# Side-chain replacements in a nanobody against an Hpt domain

The site on this Hpt domain protein from Marinilabiliaceae posed a problem of mixed chemistry. Methionine, isoleucine and phenylalanine side chains, which favor burial, lay among charged and polar groups, which are costly to bury without a partner. The structures and binding effects described here, however plausible, were computed and not measured.

Target: MIEKIKKGFINDTLNDLKTIENDLNADMANNAPEGVVEKVFMTVHKIKGTAPMVGIEGLDDIAVKMERVYNAIRNGNLSLSEEIVSNTMKLIPALKAELSNIQQNNLDSEDVNKSLRFFESLI

Starting nanobody: DVQLVESGGGLVQPGGSLRLSCAASESLFGFWILAWYRQGPGEQRELVAVIAYNGITEYADSVKGRFTISRDNAKNMVYLLMSNLRPEDTAVYYCNRLNKGPWGQGTQVTVSS

A model of the two together, with the target as the first chain:
């Protein structure tokens, strides 16, 4: 009964993630576009809240840790840094792979785990 | 904590119409997938209609063409317009996030001549 809704969520979220990648990849340092922090926060917040509703697993650990860091940044309790951007760019492909249900050969699970530990250390 | 409060139920004749309302207490309502369920006497709760944050809807076959789910994100409201009601639509109707608890008290719809 929810297959159209699930497909819509996946497509919308993949598009959001691609926009985030483009925005951050354009200039990783102090030139991040205005509003990108809010967009990352809202995207991972949506993933955290919606993916379980449509039966998509494997996203929660990444989404929770990114959400906590980006919430701190948007509230002024942490500054966006090149290191945060770099680790964000390592986690986004893992989110996309789970949303697409596609195994990507260039994903390194240890590299993903290092980025998760980095985000965890900031909080 | 999320609270969803159902209203708008009542007694109607077969062929009649009702509009159910559901008010939410959360400011992030717009990202939720919202649903109406119903539970008849001695029956399991069943999913009736679903609406996603982007407006895509889906319906149980038993109500397709007669019921319309809608949402107003600015007011944190979800609605169920029920038309051409039948005695078998008699149930307590519940609003919730898809596949989430806890459940509210619901609103009773009784279709009887």
């Amino acid at each position: 009964m929810i297959e159209k809704i699930k497909k819509g969520f996946i497509n919308d979220t993949l598009n959001d993630l691609k926009t985030i990648e483009n925005d951050l990849n354009a200039d990783m340092a102090n030139n991040a576009p205005e509003g990108v922090v809010e967009k990352v926060f809202m995207t991972v917040h949506k993933i955290k809240g919606t993916a379980p509703m449509v039966g998509i697993e494997g996203l929660d650990d990444i989404a929770v840790k990114m959400e906590r860091v980006y919430n701190a940044i948007r509230n002024g309790n942490l500054s966006l840094s090149e290191e945060i951007v770099s680790n964000t760019m390592k986690l986004i492909p893992a989110l996309k792979a789970e949303l697409s249900n596609i195994q990507q050969n260039n994903l390194d699970s240890e590299d993903v785990n290092k980025s998760l530990r980095f985000f965890e250390s900031l909080i | 904590d999320v609270q969803l409060v159902e209203s708008g139920g009542g007694l109607v004749q077969p062929g009649g119409s009702l509009r159910l309302s559901c008010a939410a207490s959360e400011s992030l309502f717009g990202f939720w997938i919202l649903a109406w369920y119903r539970q008849g006497p001695g029956e399991q709760r069943e999913l009736v209609a679903v609406i996603a944050y982007n407006g895509i809807t889906e319906y149980a076959d038993s109500v397709k063409g007669r019921f319309t789910i809608s949402r107003d994100n600015a007011k944190n409201m979800v609605y169920l317009l029920m038309s051409n009601l039948r005695p078998e639509d008699t149930a307590v109707y519940y609003c919730n996030r898809l596949n989430k608890g806890p459940w509210g008290q619901g609103t009773q719809v009784t279709v009887s001549s």

Numbering is sequential along each chain, not by an antibody scheme. A script made replacements in the nanobody, and each trial was built on and compared with the incumbent, the best design so far.

## 1. I33K + R97Y

Owing to I33K + R97Y, the complex was predicted to weaken greatly. Ile33 in CDR1 had rested against target Ile5, Thr50 and Met53, and Arg97 in CDR3 against Met53. The variant could not be placed reliably, perhaps because lysine brought charge into a largely nonpolar patch.

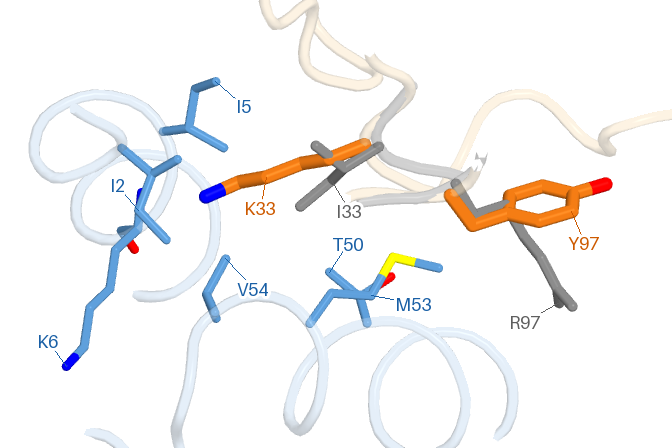
I33K + R97Y overlaid on the earlier pose near target Ile5, Thr50 and Met53, with old side chains gray, new ones orange and target residues blue. In every panel, a dashed line is a polar contact in that particular model; a bond that most other predictions lack is treated as absent in the text.

## 2. A52S + I56L

A52S + I56L was expected to leave the complex essentially unchanged. Both CDR2 positions still touched target Ile5, although Leu56 lost the contact with target Lys4. The similar side-chain sizes may explain this tolerance. The incumbent stayed.

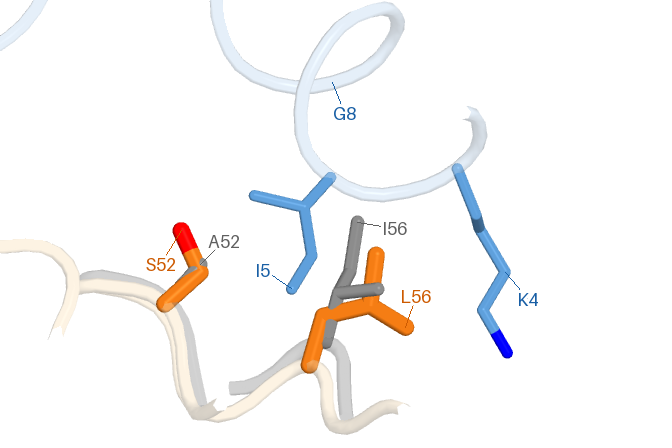
A52S + I56L beside target Lys4 and Ile5.

## 3. Y53I + I56L + R97F + L98V

Introduced into the binder, Y53I + I56L + R97F + L98V gave a much lower predicted affinity. Tyr53 in CDR2 had spanned target Phe9 and Lys46, and Leu98 in CDR3 had met target Ile2. No dependable pose emerged. As I56L had been tolerated earlier, suspicion fell on the other replacements.

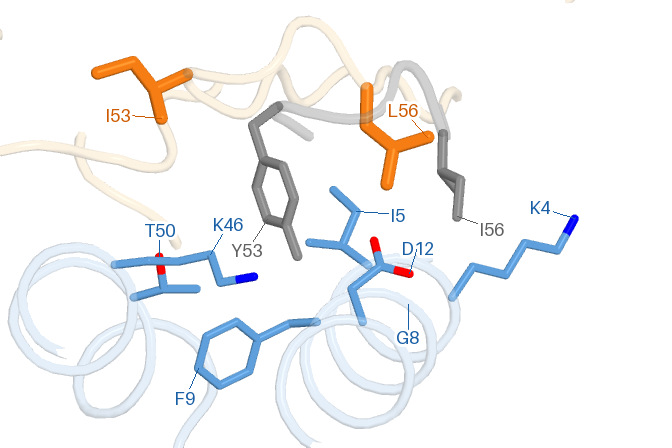
Y53I + I56L near target Ile5, Phe9 and Lys46.

## 4. F31W + N54G + L98V + N99F

Against the incumbent, F31W + N54G + L98V + N99F was predicted to make a far poorer binder. Phe31 in CDR1 had lain against target Met42, His45 and Lys46. Asn54 had hydrogen-bonded to target Asp12, and Asn99 to the backbone of target Met53. Glycine and phenylalanine lack such bonding side chains, and the new pose was uncertain.

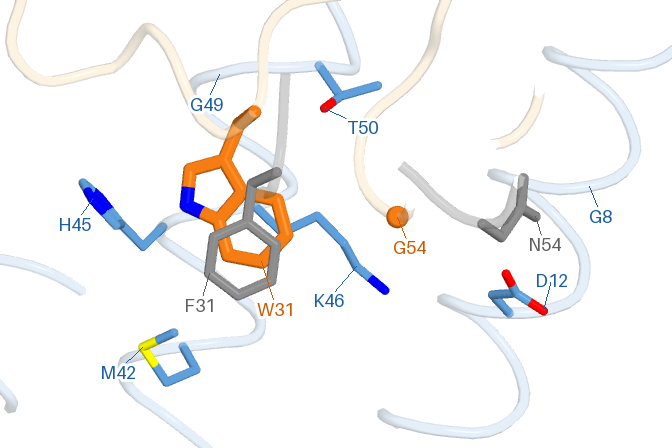
F31W + N54G near target Asp12, Met42, His45 and Lys46.

## 5. F31W + N54Q + E58D + L98I

With F31W + N54Q + E58D + L98I, binding would probably be compromised. Glu58 in CDR2 had lain along the target's N-terminus, hydrogen-bonding to the backbone of Glu3 and Lys4. Aspartate keeps the charge but may fall short, an idea the unresolved pose could not confirm.

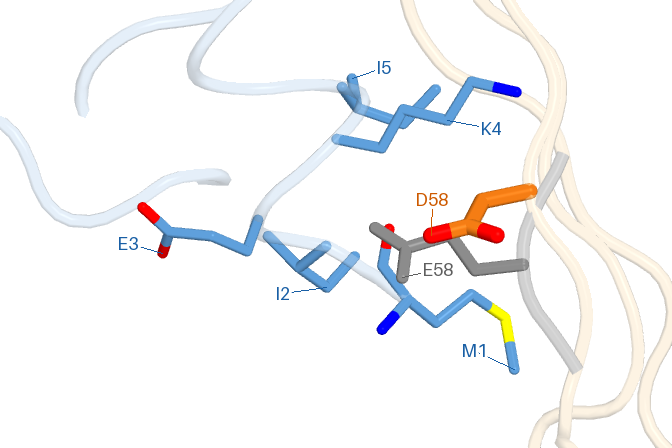
E58D beside target Met1 to Ile5.

## 6. L28I + A52S + I56L + Y59K

Owing to L28I + A52S + I56L + Y59K, the modelled complex strengthened, and this variant became the incumbent. Position 28 in CDR1 lost its contact with target His45, while position 59 still only grazed target Met1. Ser52 and Leu56 kept their predecessors' contacts, and Glu58 gained a hydrogen bond to the backbone of target Ile5.

That bond may have helped. Since A52S + I56L alone had been neutral, the gain presumably required L28I, Y59K or both.

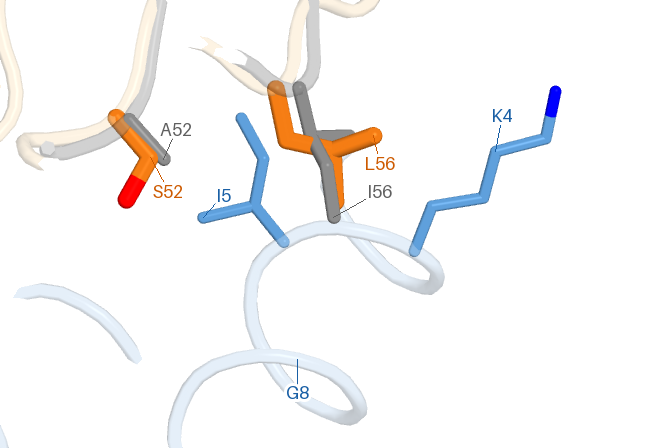
A52S + I56L near target Lys4, Ile5 and Gly8.

## 7. I33N + I51G + R97K + L98I

I33N + I51G + R97K + L98I was expected to weaken the complex severely. Ile33, Arg97 and Leu98 had all touched target Met53, whereas Ile51 only skimmed target Ile5. No credible arrangement was found. A polar amide at 33 or added flexibility at 51 could have contributed.

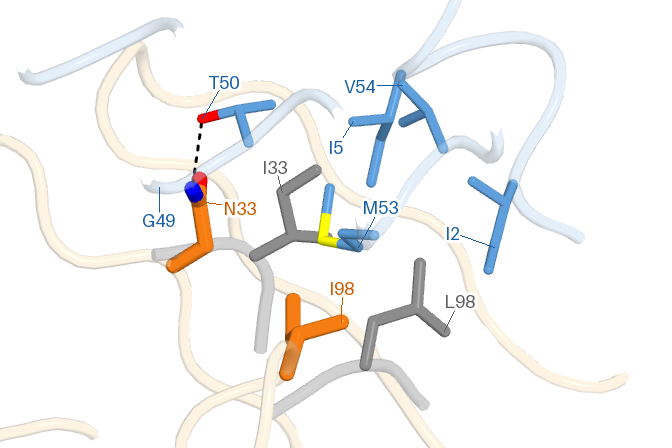
I33N + L98I near target Ile2, Ile5 and Met53.

## 8. I33L + E58S + R97N + L98I

Once introduced, I33L + E58S + R97N + L98I sharply reduced the predicted affinity, and the binder's position became uncertain. Serine was probably too short to reproduce the bonds from Glu58 to the target backbone, but the side chains around target Met53 had also changed.

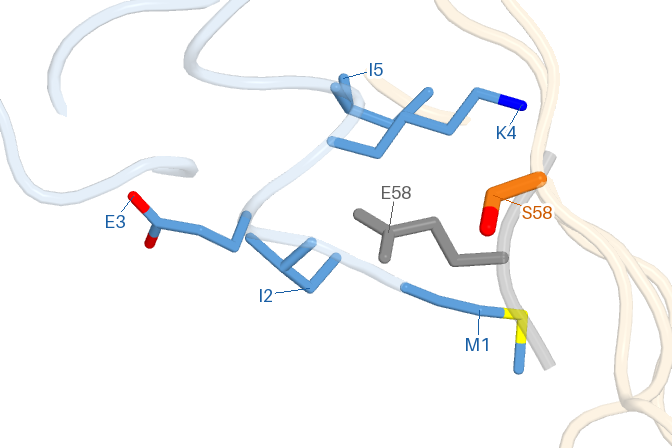
E58S beside target Met1 to Ile5.

## 9. S52H + L56Y

Relative to the incumbent, S52H + L56Y was predicted to leave a much poorer binder. Ser52 and Leu56 had both met target Ile5, with Leu56 also reaching target Lys4. The aromatic rings may have crowded this helix, although no trustworthy pose was available to show it.

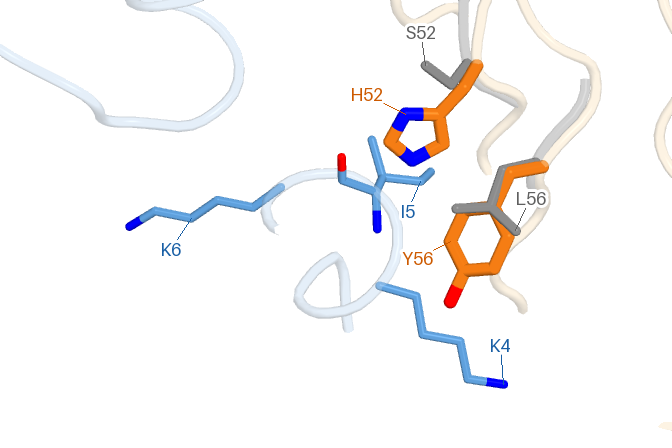
S52H + L56Y overlaid on the earlier pose near target Lys4 and Ile5.

## 10. Y53E + R97V

If Y53E + R97V were made, binding would probably suffer greatly. Tyr53 had contacted target Phe9 and Thr50, whereas Glu53 merely brushed target Lys46. Val97 still touched target Met53, but Phe31 lost both target Lys46 and its backbone hydrogen bond to target Thr50. A carboxylate seemed a poor substitute for the ring, even near a lysine.

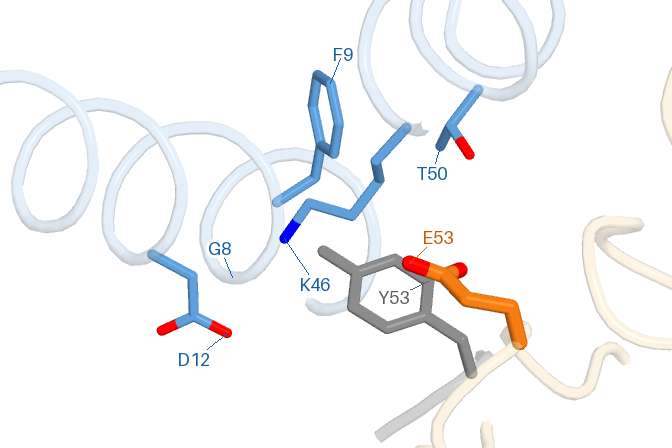
Y53E near target Phe9, Lys46 and Thr50.

## 11. E58I + K59E

Owing to E58I + K59E, the complex was computed to weaken markedly. Ile58 still touched target Met1, Lys4 and Ile5, but lost Ile2 and the hydrogen bonds to the target backbone. Position 59 remained peripheral. This suggested that nonpolar contact could not replace the glutamate's bonds, although the charge reversal at 59 may also have mattered.

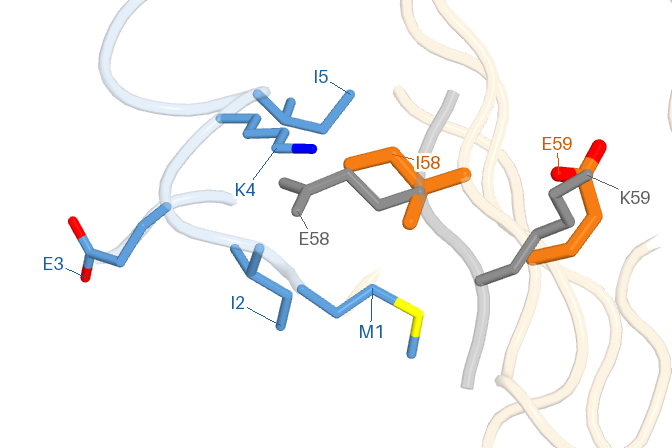
E58I + K59E beside target Met1 to Ile5.

## 12. F31G + S52T + E58Q + K59Y

F31G + S52T + E58Q + K59Y was expected to weaken the complex substantially. It removed the ring facing target His45 and the charge beside the target's N-terminus. Either loss could have been costly, and the lack of a settled pose left the cause open.

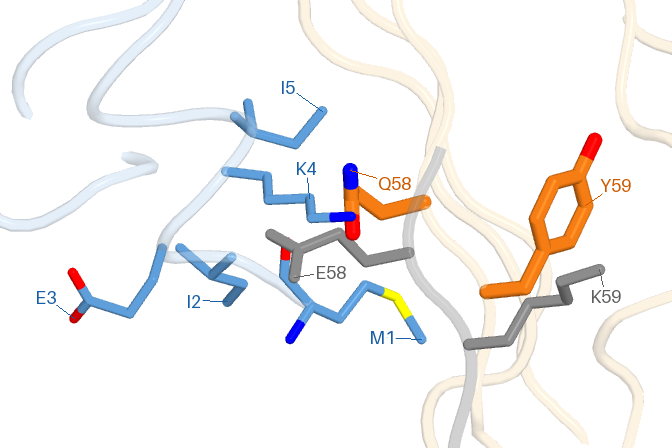
E58Q + K59Y beside target Met1 to Ile5.

## 13. F29G + I33V

Introduced into CDR1, F29G + I33V improved the predicted affinity and was carried forward as the incumbent. Position 29 had no lasting target contact before or after. Val33 kept target Met53 but gave up Ile5 and Thr50. These contacts did not explain the gain, and neither replacement was tested alone.

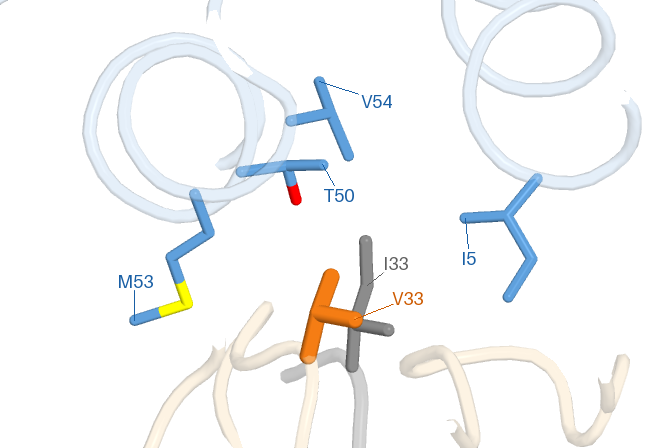
I33V near target Ile5, Thr50 and Met53.

## 14. V50I + L98R

Against the new incumbent, V50I + L98R was predicted to yield a far poorer binder, with no reliable pose. Val50 in CDR2 had touched target Ile2 and Ile5, and Leu98 had bridged target Ile2 and Met53. Extra bulk or a buried charge plausibly disturbed this hydrophobic cluster.

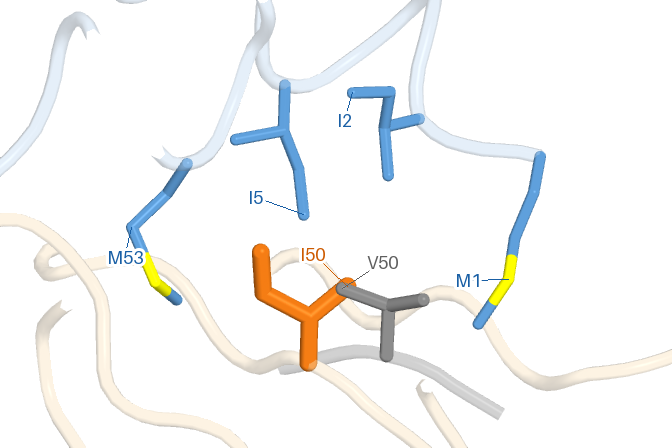
V50I near target Ile2 and Ile5.

## 15. F31Y + Y53S + L56N + L98K

With F31Y + Y53S + L56N + L98K, binding would probably be badly compromised. The original residues had covered target Met42, Phe9, Ile5 and Ile2, respectively, among others. The replacements likely made this face too polar, though the variant could not be positioned with confidence.

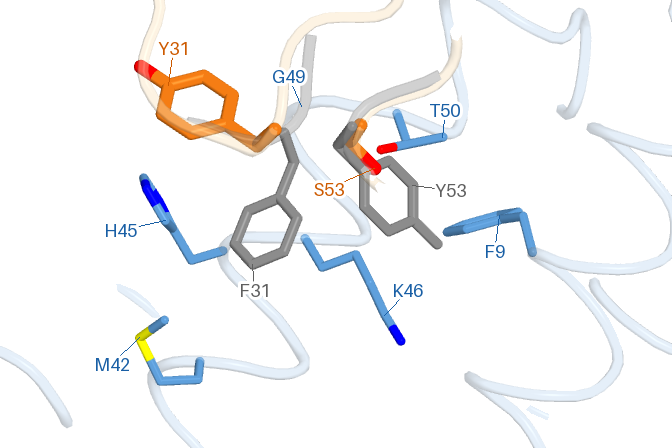
F31Y + Y53S overlaid on the earlier pose near target Phe9, His45 and Lys46.

## 16. F31W + R97I

Owing to F31W + R97I, the modelled complex weakened considerably. Trp31 lost target Met42 but reached Gly49 and Met53 and gained a hydrogen bond to His45. Ile97, like arginine, touched target Met53. The contacts did not account for the decline, a reminder that added interactions need not improve a design.

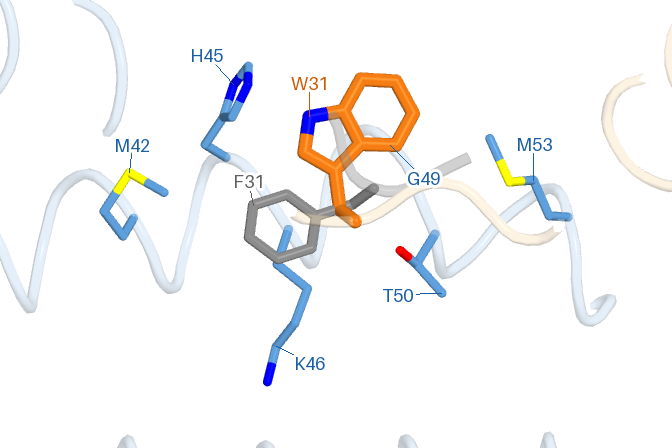
F31W near target Met42, His45, Gly49 and Met53.

## 17. F31N + V33I + S52A + L56I

F31N + V33I + S52A + L56I was expected to weaken the complex greatly. Asn31 kept target Lys46 and the backbone bond to Thr50 but lost Met42 and His45. Ile33 exchanged target Met53 for Ile5 and Thr50, while positions 52 and 56 kept their partners.

Binder Asn54, Thr57 and Glu58 gained hydrogen bonds, but Trp32, Val50 and Tyr53 each lost a contact. Because the other replacements restored starting residues, loss of the Phe31 ring was a plausible, unisolated cause.

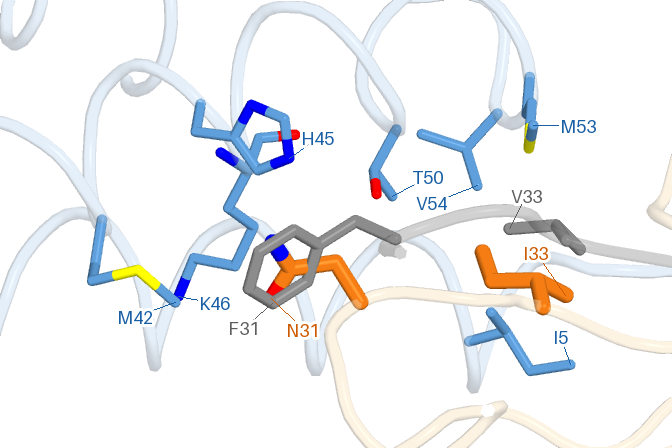
F31N + V33I near target Met42, His45, Lys46 and Met53.

## The resulting design

The best design came from trial 13 and carried L28I + F29G + I33V + A52S + I56L + Y59K. It was predicted to bind far better than the starting nanobody, with moderate confidence in its interface.

Final nanobody: DVQLVESGGGLVQPGGSLRLSCAASESIGGFWVLAWYRQGPGEQRELVAVISYNGLTEKADSVKGRFTISRDNAKNMVYLLMSNLRPEDTAVYYCNRLNKGPWGQGTQVTVSS

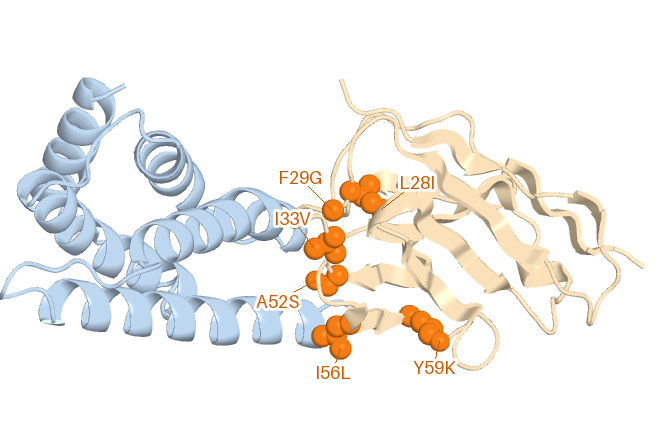
The final complex, with the target pale blue, the binder pale orange and side chains differing from the start as orange spheres.

## What the predictions favored

The predictions favored aromatic rings at two binder positions: Phe31 against target Met42, His45 and Lys46, and Tyr53 against target Phe9, Lys46 and Thr50. They also favored Glu58, whose length and charge appeared suited to the backbone of target Glu3, Lys4 and Ile5.

Around target Ile2, Ile5 and Met53, the preferred side chains were aliphatic Val33, Val50, Leu56 and Leu98, with alanine or serine at 52. Binder Trp32, Arg97 and Asn99 completed the contact with Met53. Every variant altering Phe31, Tyr53, Glu58, Arg97 or Leu98 fared worse, even with conservative replacements, although none was changed alone.

The modelling argued against charged or polar groups at 33 and 98, aromatic bulk at 52 and 56, and trading either ring for a polar side chain.